Designing a nanobody against the UPF0235 protein DD706_18810

The binder covers a patch of strands on DD706_18810, a UPF0235 protein from Nitrospirota, together with an adjoining loop and a short stretch of helix. This surface mixes charged, polar and hydrophobic side chains. All structures here are modeled, and every verdict on binding is a prediction drawn from those models, not a measurement.

Target sequence: MELARCVIERLEGIEIRIFIQPRASKTEMVGLHGEALKIRIASPPVDGQANAELCRYLARHVGVPQQCVQLISGFSSRQKRVFITGKTLAEIGAVLSKSPSLKNPEHPRGK

Starting nanobody sequence: DVQLQASGGGSVQAGGSLRLSCVASQNIEGFFLHGWYRQVPGSQRERVALIINDRTYYAGSVEGRFTISRDNAKNSIYLQMNNLKPEDSAVYYCRALDDDGYWGQGTQVTVSS

This is the structural model for those sequences.
Amino acid sequence: MELARCVIERLEGIEIRIFIQPRASKTEMVGLHGEALKIRIASPPVDGQANAELCRYLARHVGVPQQCVQLISGFSSRQKRVFITGKTLAEIGAVLSKSPSLKNPEHPRGK
Amino acid sequence: DVQLQASGGGSVQAGGSLRLSCVASQNIEGFFLHGWYRQVPGSQRERVALIINDRTYYAGSVEGRFTISRDNAKNSIYLQMNNLKPEDSAVYYCRALDDDGYWGQGTQVTVSS
């Protein structure tokens, strides 16, 4: 639902648009930032450490081996694209919906 | 806007080899996914081999027999198919994906027993 704004389903896997906030005390999903999933990253911005932490975090929370999570753009940018194989959109959506920041989707307007 | 031209299909006896080529109309080195799919009439198009960034992935039915590669200087994606079996008969389509995804028109592979 609101998750669809940051996810693109491909034949080969799921692309997720990410906005990172580095130098955090812990890595955690925060919510949506425009059409991106905002994630705080517990890492200094040194030698790609934030990229490695992001991919490790997503692999653990989605439940796939780390090689199934790849950064495909935004290597030096806060705006990143990550590609995930090995899970369906429904499976990934279920995991992401367990984040407290994402549990209250927008109410339908149809009343 | 990107055109992909697949070629190299044909008829071959079981146990034979073929090499498919896919030439792009422009540079596709920056695309994060390059691959080959195949389709038998009446079935959905299925994944055969992919390069995602620099990692390769194969369908279990072709692993050890097929090898995907690319030549960025020639804007080309290749599929080397060895030890072909009748069940490999299909139309083969190349694929390139970045922000948008593109398909070739396909090349027929027919493997006779």
């Amino acid at each position: 639902m609101e998750l669809a704004r940051c996810v693109i389903e491909r034949l080969e896997g799921i692309e997720i648009r990410i906005f990172i906030q580095p130098r955090a005390s812990k890595t955690e999903m925060v919510g949506l930032h425009g059409e991106a999933l905002k994630i705080r990253i517990a890492s200094p911005p040194v030698d790609g450490q934030a990229n490695a932490e992001l991919c490790r975090y997503l692999a653990r929370h989605v439940g796939v081996p780390q090689q199934c999570v790849q950064l495909i753009s935004g290597f030096s940018s806060r705006q990143k694209r990550v590609f995930i194989t090995g899970k369906t959109l429904a499976e990934i959506g279920a995991v992401l919906s367990k984040s407290p920041s994402l549990k209250n989707p927008e109410h339908p307007r149809g009343k | 806007d990107v055109q992909l031209q697949a070629s190299g299909g044909g008829s071959v006896q079981a146990g034979g080899s073929l090499r498919l080529s896919c030439v792009a109309s422009q540079n596709i080195e920056g695309f994060f996914l390059h691959g080959w799919y195949r389709q038998v009439p009446g079935s959905q198009r299925e994944r055969v081999a992919l390069i995602i960034n620099d990692r390769t992935y194969y369908a279990g039915s072709v692993e050890g027999r097929f090898t995907i590669s690319r030549d960025n200087a020639k804007n080309s994606i290749y599929l080397q198919m060895n030890n072909l079996k009748p069940e490999d008969s299909a139309v083969y389509y190349c694929r390139a994906l970045d922000d948008d995804g593109y398909w070739g028109q396909g090349t027929q592979v027919t493997v006779s027993s």

Residues are numbered sequentially along each chain, not by an antibody scheme. The target's strands present Arg10, Gln70, Leu71, Ile72, Arg81 and Phe83, its loop Leu11 and Glu12, and its helix Gln67. Each design modifies the incumbent, the best design so far, which is initially the starting nanobody.

1. Predicted affinity after F32R/L97D stands below that of the incumbent. The binder's Phe32, in CDR1, rests on the target's Ile72 and Phe83, while its Leu97, in CDR3, lies against the target's Arg10. The variant has no reliably modeled pose. Putting charges in place of hydrophobic packing is a plausible cost, but the pair does not reveal which change matters.

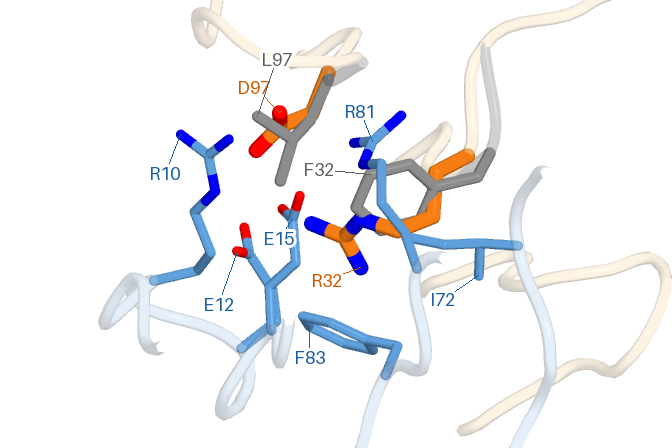
F32R/L97D overlaid on the incumbent's pose near the target's Arg10, Ile72 and Phe83, with old side chains in gray, new ones in orange and target residues in blue. These views use one predicted model apiece and draw its polar contacts as dashes; the text goes by what most predictions agree on, which may be fewer bonds.

2. Grafting L33I/N53D onto the incumbent is predicted to loosen its grip on the target. The binder's Leu33, in CDR1, packs against the target's Glu12, and its Asn53, in CDR2, hydrogen-bonds to the target's Gln70 and the backbone of Leu71. Isoleucine branches closer to the main chain, and aspartate lacks asparagine's hydrogen-bond donor. Either could matter, but the variant's placement is too uncertain to say.

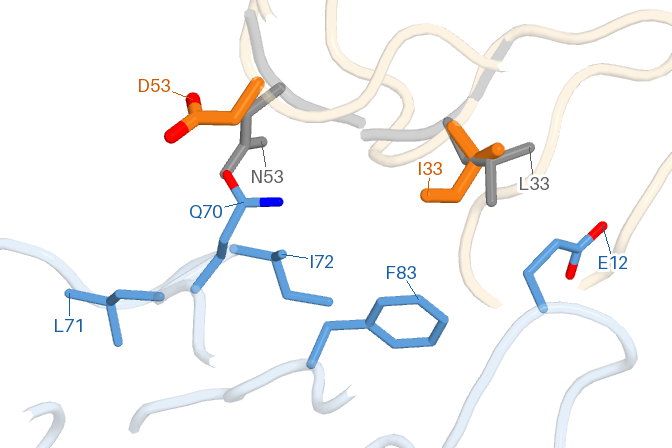
L33I/N53D overlaid on the incumbent's pose, beside the target's Glu12, Gln70 and Leu71.

3. If the binder is given L97D alone, it will likely bind the target worse. An aspartate near the target's Arg10 might seem to invite a salt bridge, yet no dependable pose emerges. Arginine also has a hydrocarbon stem and a flat face, and leucine's packing against that side chain may be worth more than an opposite charge.

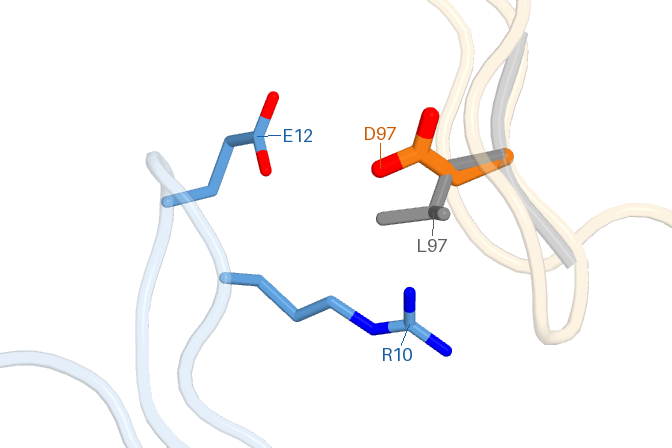
L97D overlaid on the incumbent's pose, with the target's Arg10 and Glu12.

4. The F32M variant is assessed next, and its predicted binding is weaker than the incumbent's. Methionine keeps the position hydrophobic, but the model cannot place this binder with confidence. The inference is that the target's Ile72 and Phe83 suit a broad, rigid ring better than a flexible chain.

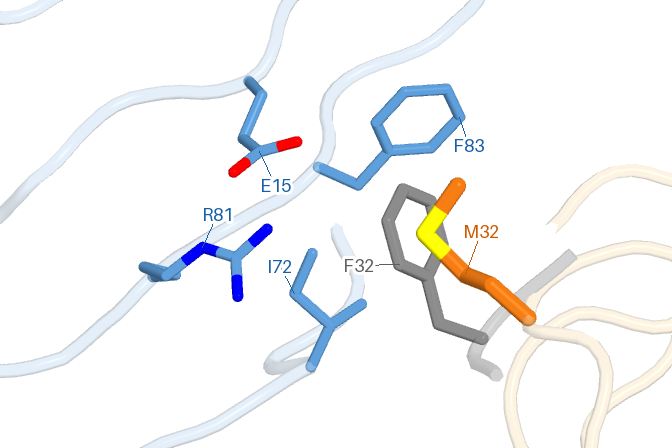
F32M and the target's Glu15, Ile72, Arg81 and Phe83.

5. With F32V/R95F, the binder likely ranks below the incumbent. Valine offers far less surface than Phe32 to the target's Ile72 and Phe83. Phenylalanine, in turn, cannot make the salt bridge that the binder's Arg95, in CDR3, forms with the target's Glu12. The pose is unresolved, and the cost cannot be divided between the changes.

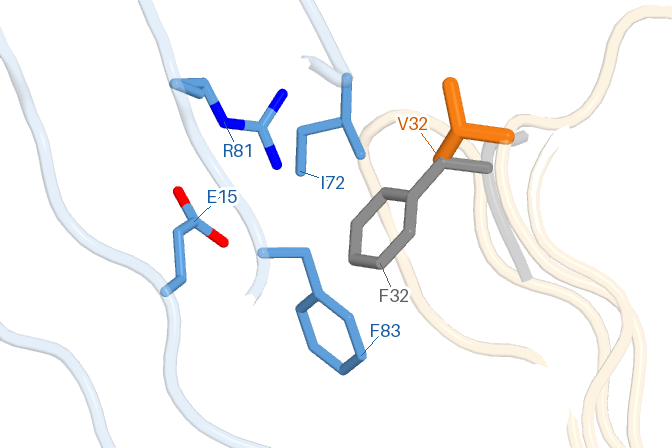
F32V near the target's Ile72 and Phe83.

6. Predicted affinity after D98S stands above that of the incumbent. The binder's Asp98, in CDR3, makes a backbone hydrogen bond to the target's Arg10 and a salt bridge with its Arg81. Serine keeps the hydrogen bond and gives up the bridge. The contacts do not explain the gain, although an exposed ion pair often barely repays the cost of shedding water. This design becomes the incumbent.

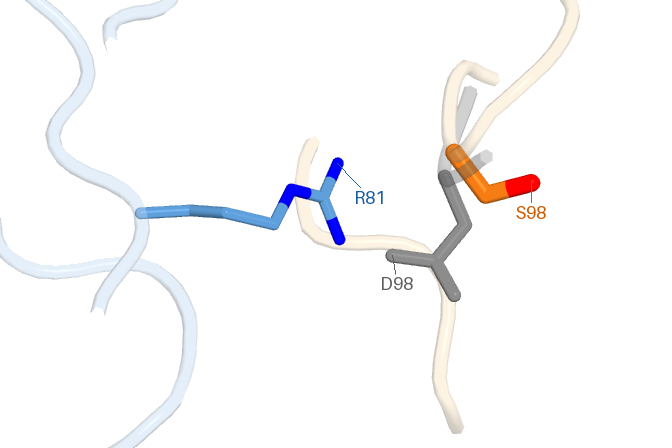
D98S beside the target's Arg81.

7. Grafting I52Y/L97E onto the incumbent is expected to loosen its grip severely. The binder's Ile52, in CDR2, fits against the target's Gln70 and Phe83, where tyrosine may be too bulky. Glutamate again puts an acid in place of the leucine that touches the target's Arg10. With no trustworthy pose and both changes present, these explanations remain conjecture.

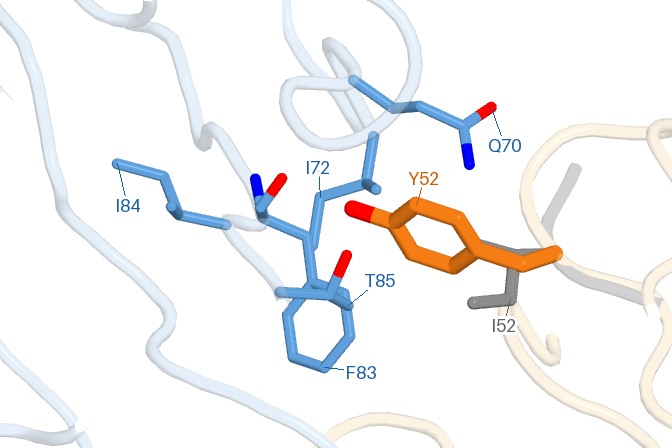
I52Y overlaid on the incumbent's pose, among the target's Gln70, Ile72 and Phe83.

8. If the binder is given R95T, it will likely bind the target far worse. Threonine is short and neutral, so it cannot replace Arg95's salt bridge to the target's Glu12, and the model finds no convincing arrangement. This time the change is isolated. Binder residues Leu33, Tyr37 and Leu50 crowd around Glu12, and such a sheltered carboxylate probably needs its positive partner.

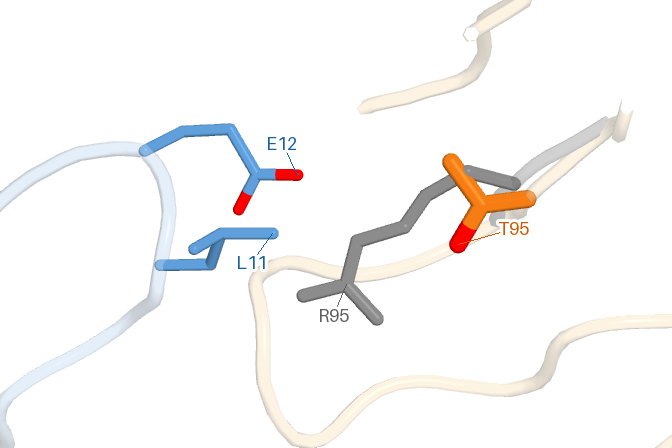
R95T overlaid on the incumbent's pose, with the target's Leu11 and Glu12.

9. For the L33R/R55N variant, predicted binding is much weaker than the incumbent's. The binder's Leu33 packs against the target's Glu12, and its Arg55, in CDR2, against the target's Gln67. An arginine at 33 could in principle pair with Glu12, but Arg95 already does so and room may be short. No reliable pose is available to show which change is responsible.

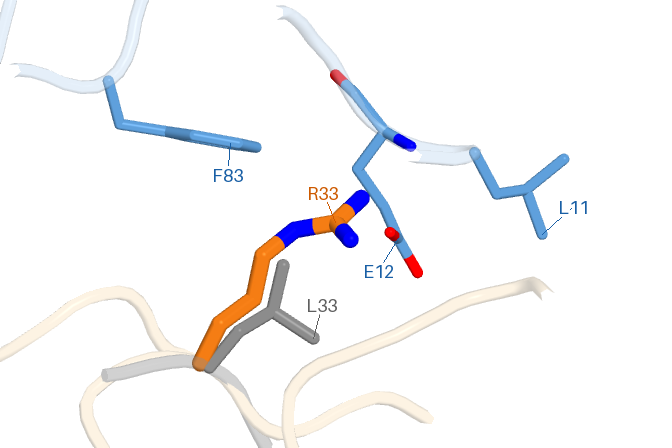
L33R overlaid on the incumbent's pose, near the target's Leu11, Glu12 and Phe83.

10. With L97I, the binder likely ranks far below the incumbent. Isoleucine matches leucine in size and is similarly hydrophobic, yet the pose becomes uncertain. Shape therefore seems to count beside the target's Arg10: branching next to the main chain may spoil the packing or alter the course of CDR3.

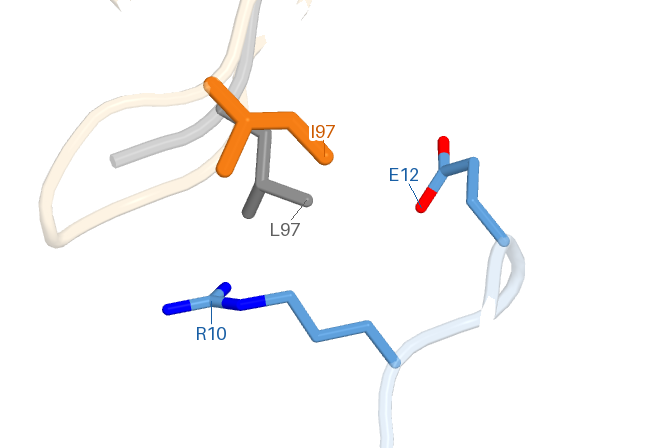
L97I with the target's Arg10 and Glu12.

11. Predicted affinity after N53I stands above that of the incumbent. The binder's Asn53 gives up its hydrogen bond to the backbone of the target's Leu71, and the new isoleucine packs against the target's Ile72. Elsewhere, the binder's Arg55 gains packing on Gln70 and its Arg95 on Glu12. Covering more of the hydrophobic strand surface apparently outweighs the polar contact, and the change is carried forward.

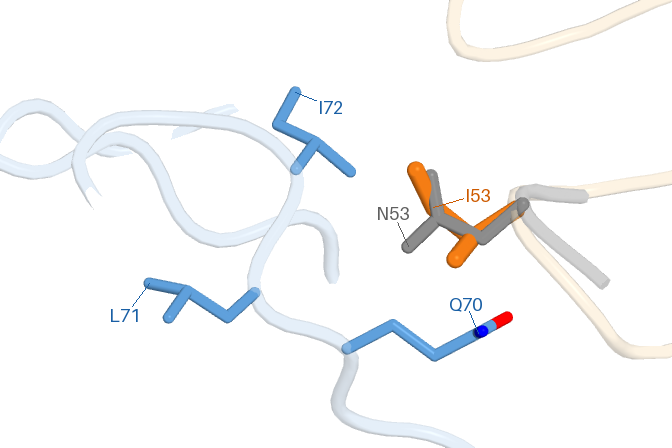
N53I alongside the target's Gln70, Leu71 and Ile72.

12. Grafting G30R/Y57Q onto the incumbent is predicted to improve its grip. Binder position 30, in CDR1, has no lasting target contact before or after. In CDR2, Tyr57 hydrogen-bonds to the target's Gln70 and the backbone of Gln67, whereas glutamine only grazes Thr85. Meanwhile the binder's Leu33 gains contact with the target's Phe83, and its Arg95 with Leu11. A small resettling of the interface may explain the gain, though neither change can be credited alone. Both enter the incumbent.

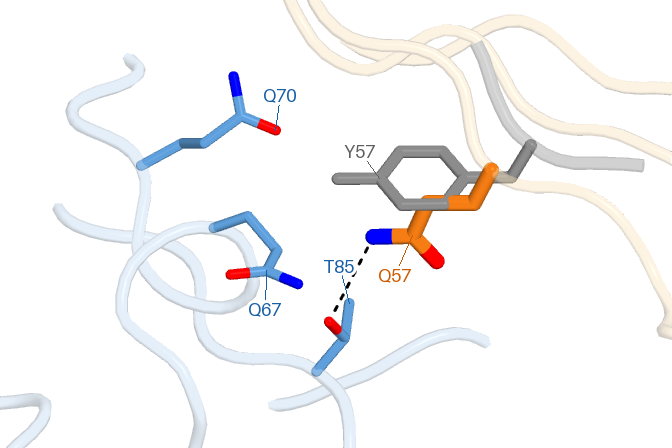
Y57Q with the target's Gln67, Gln70 and Thr85.

13. If the binder is given L50R/L97Q, it will likely bind the target much worse. Its Leu50, in CDR2, packs against the target's Glu12, but arginine merely brushes Glu12 and Thr85. Likewise, glutamine at 97 only skims the target's Arg10 and Glu12, where leucine sat against Arg10. Close packing gives way to marginal contact at both sites, so either may contribute.

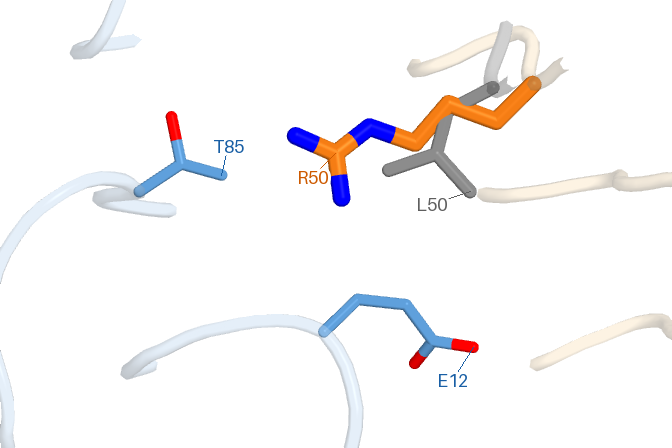
L50R near the target's Glu12 and Thr85.

14. The R55N variant has predicted binding on par with the incumbent's. The binder's Arg55 lies against the target's Gln67 and Gln70; asparagine leaves Gln67 but packs on Gln70 and hydrogen-bonds to it. The binder also loses Ile52's backbone hydrogen bond to Gln70 and Arg95's packing on Leu11. Gains and losses seem to cancel, and Arg55 stays. In hindsight, suspicion in design 9 falls mainly on L33R, though the incumbent was different then.

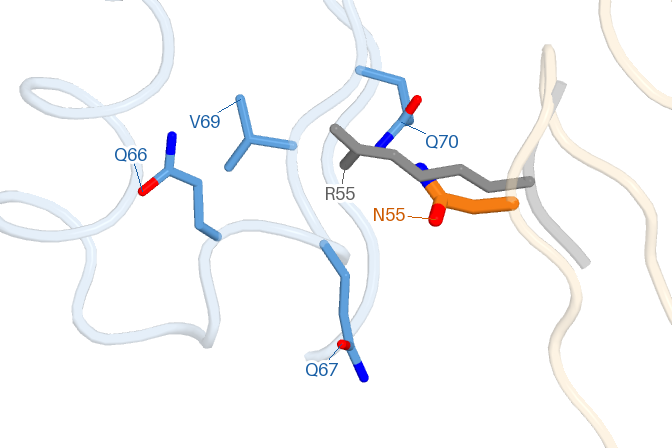
R55N with the target's Gln66, Gln67, Val69 and Gln70.

15. With Q57N, the binder likely ranks alongside the incumbent. Its Gln57 has only a glancing contact with the target's Thr85, and the shorter asparagine has no persistent contact at all. There is apparently little to lose here, and the incumbent is retained.

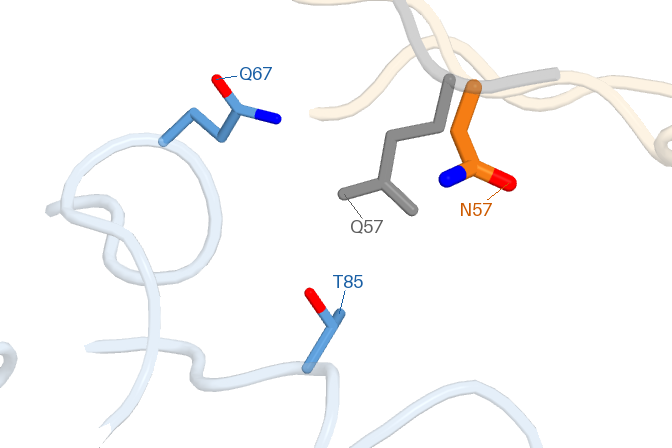
Q57N with the target's Gln67 and Thr85.

16. Predicted affinity after L97Y stands far below that of the incumbent. Locally the change looks attractive, since tyrosine both packs against the target's Arg10 and hydrogen-bonds to it. However, the binder's Ser98 and Asp99 lose their backbone hydrogen bonds to Arg10. The larger ring probably shifts CDR3 or the arginine, gaining a contact at the expense of its neighbors.

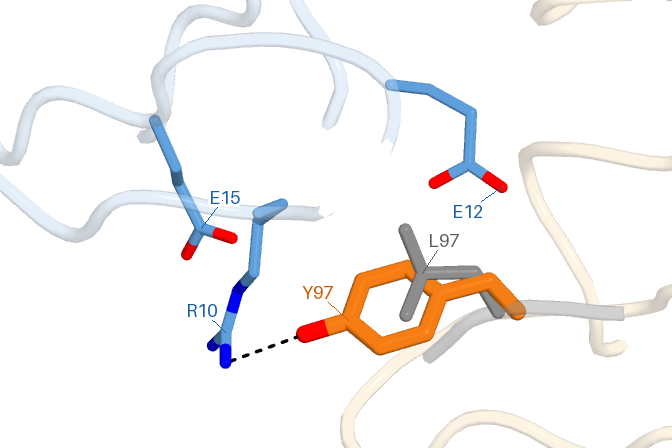
L97Y among the target's Arg10, Glu12 and Glu15.

17. Grafting D99W onto the incumbent is predicted to loosen its grip. Tryptophan preserves the backbone hydrogen bond from this CDR3 position to the target's Arg10 but adds no contact, and the binder's Arg95 loses its packing on Leu11. That loss also occurs in design 14 without a net penalty, so it is an incomplete explanation. A small acid may simply suit the target's nearby arginines better than a bulky ring.

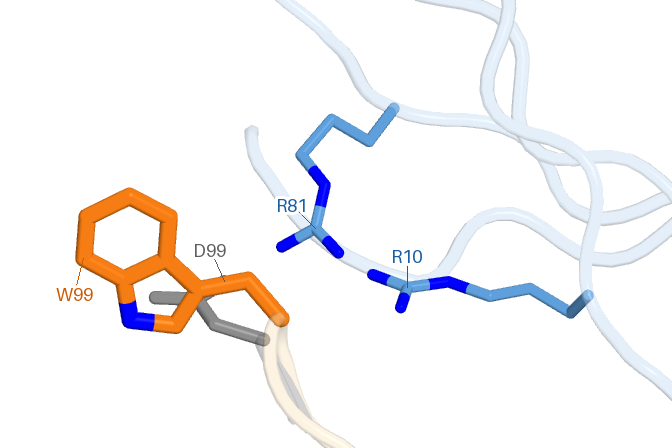
D99W beside the target's Arg10 and Arg81.

The best design overall is design 12, which carries G30R/N53I/Y57Q/D98S. It is predicted to bind far better than the starting nanobody, and its interface is modeled with confidence.

Final nanobody sequence: DVQLQASGGGSVQAGGSLRLSCVASQNIERFFLHGWYRQVPGSQRERVALIIIDRTQYAGSVEGRFTISRDNAKNSIYLQMNNLKPEDSAVYYCRALSDDGYWGQGTQVTVSS

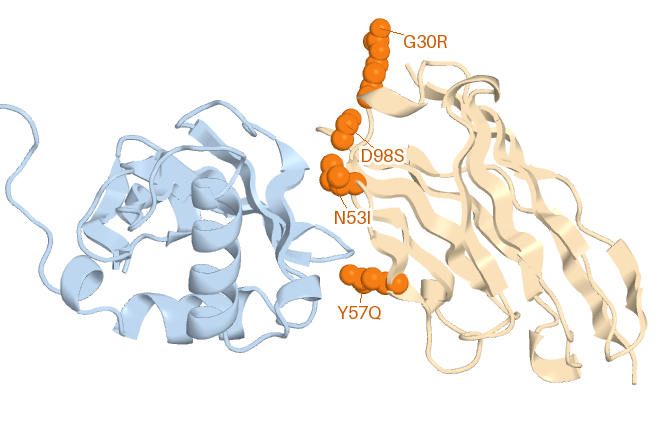
The final complex, with the target in pale blue, the binder in pale orange and side chains that differ from the start as orange spheres.

The predictions favor a binder that encloses the target's Glu12. Arg95 supplies the countercharge, framework Tyr37 a hydrogen bond, and Leu33, Leu50 and framework Arg47 the surrounding packing, while Tyr37, Arg95 and Trp103 also cover the target's Leu11. Removing the charge at 95 is disfavored, as are the designs that add arginine at 33 or 50, although those always include a second change.

Over the target's Ile72 and Phe83, the models favor hydrophobic cover: an aromatic ring at binder position 32, leucine at 33, and isoleucine at 52 and 53. At the target's Arg10, they favor leucine specifically at 97, with the backbone of 98 and 99 free to hydrogen-bond. Acidic, beta-branched and aromatic replacements at 97 are best avoided, as is tryptophan at 99, and serine is preferred to aspartate at 98. Positions 55 and 57 are more forgiving and accept asparagine. Overall, this target is predicted to reward close packing and a well-placed partner for Glu12 more than additional polar contacts.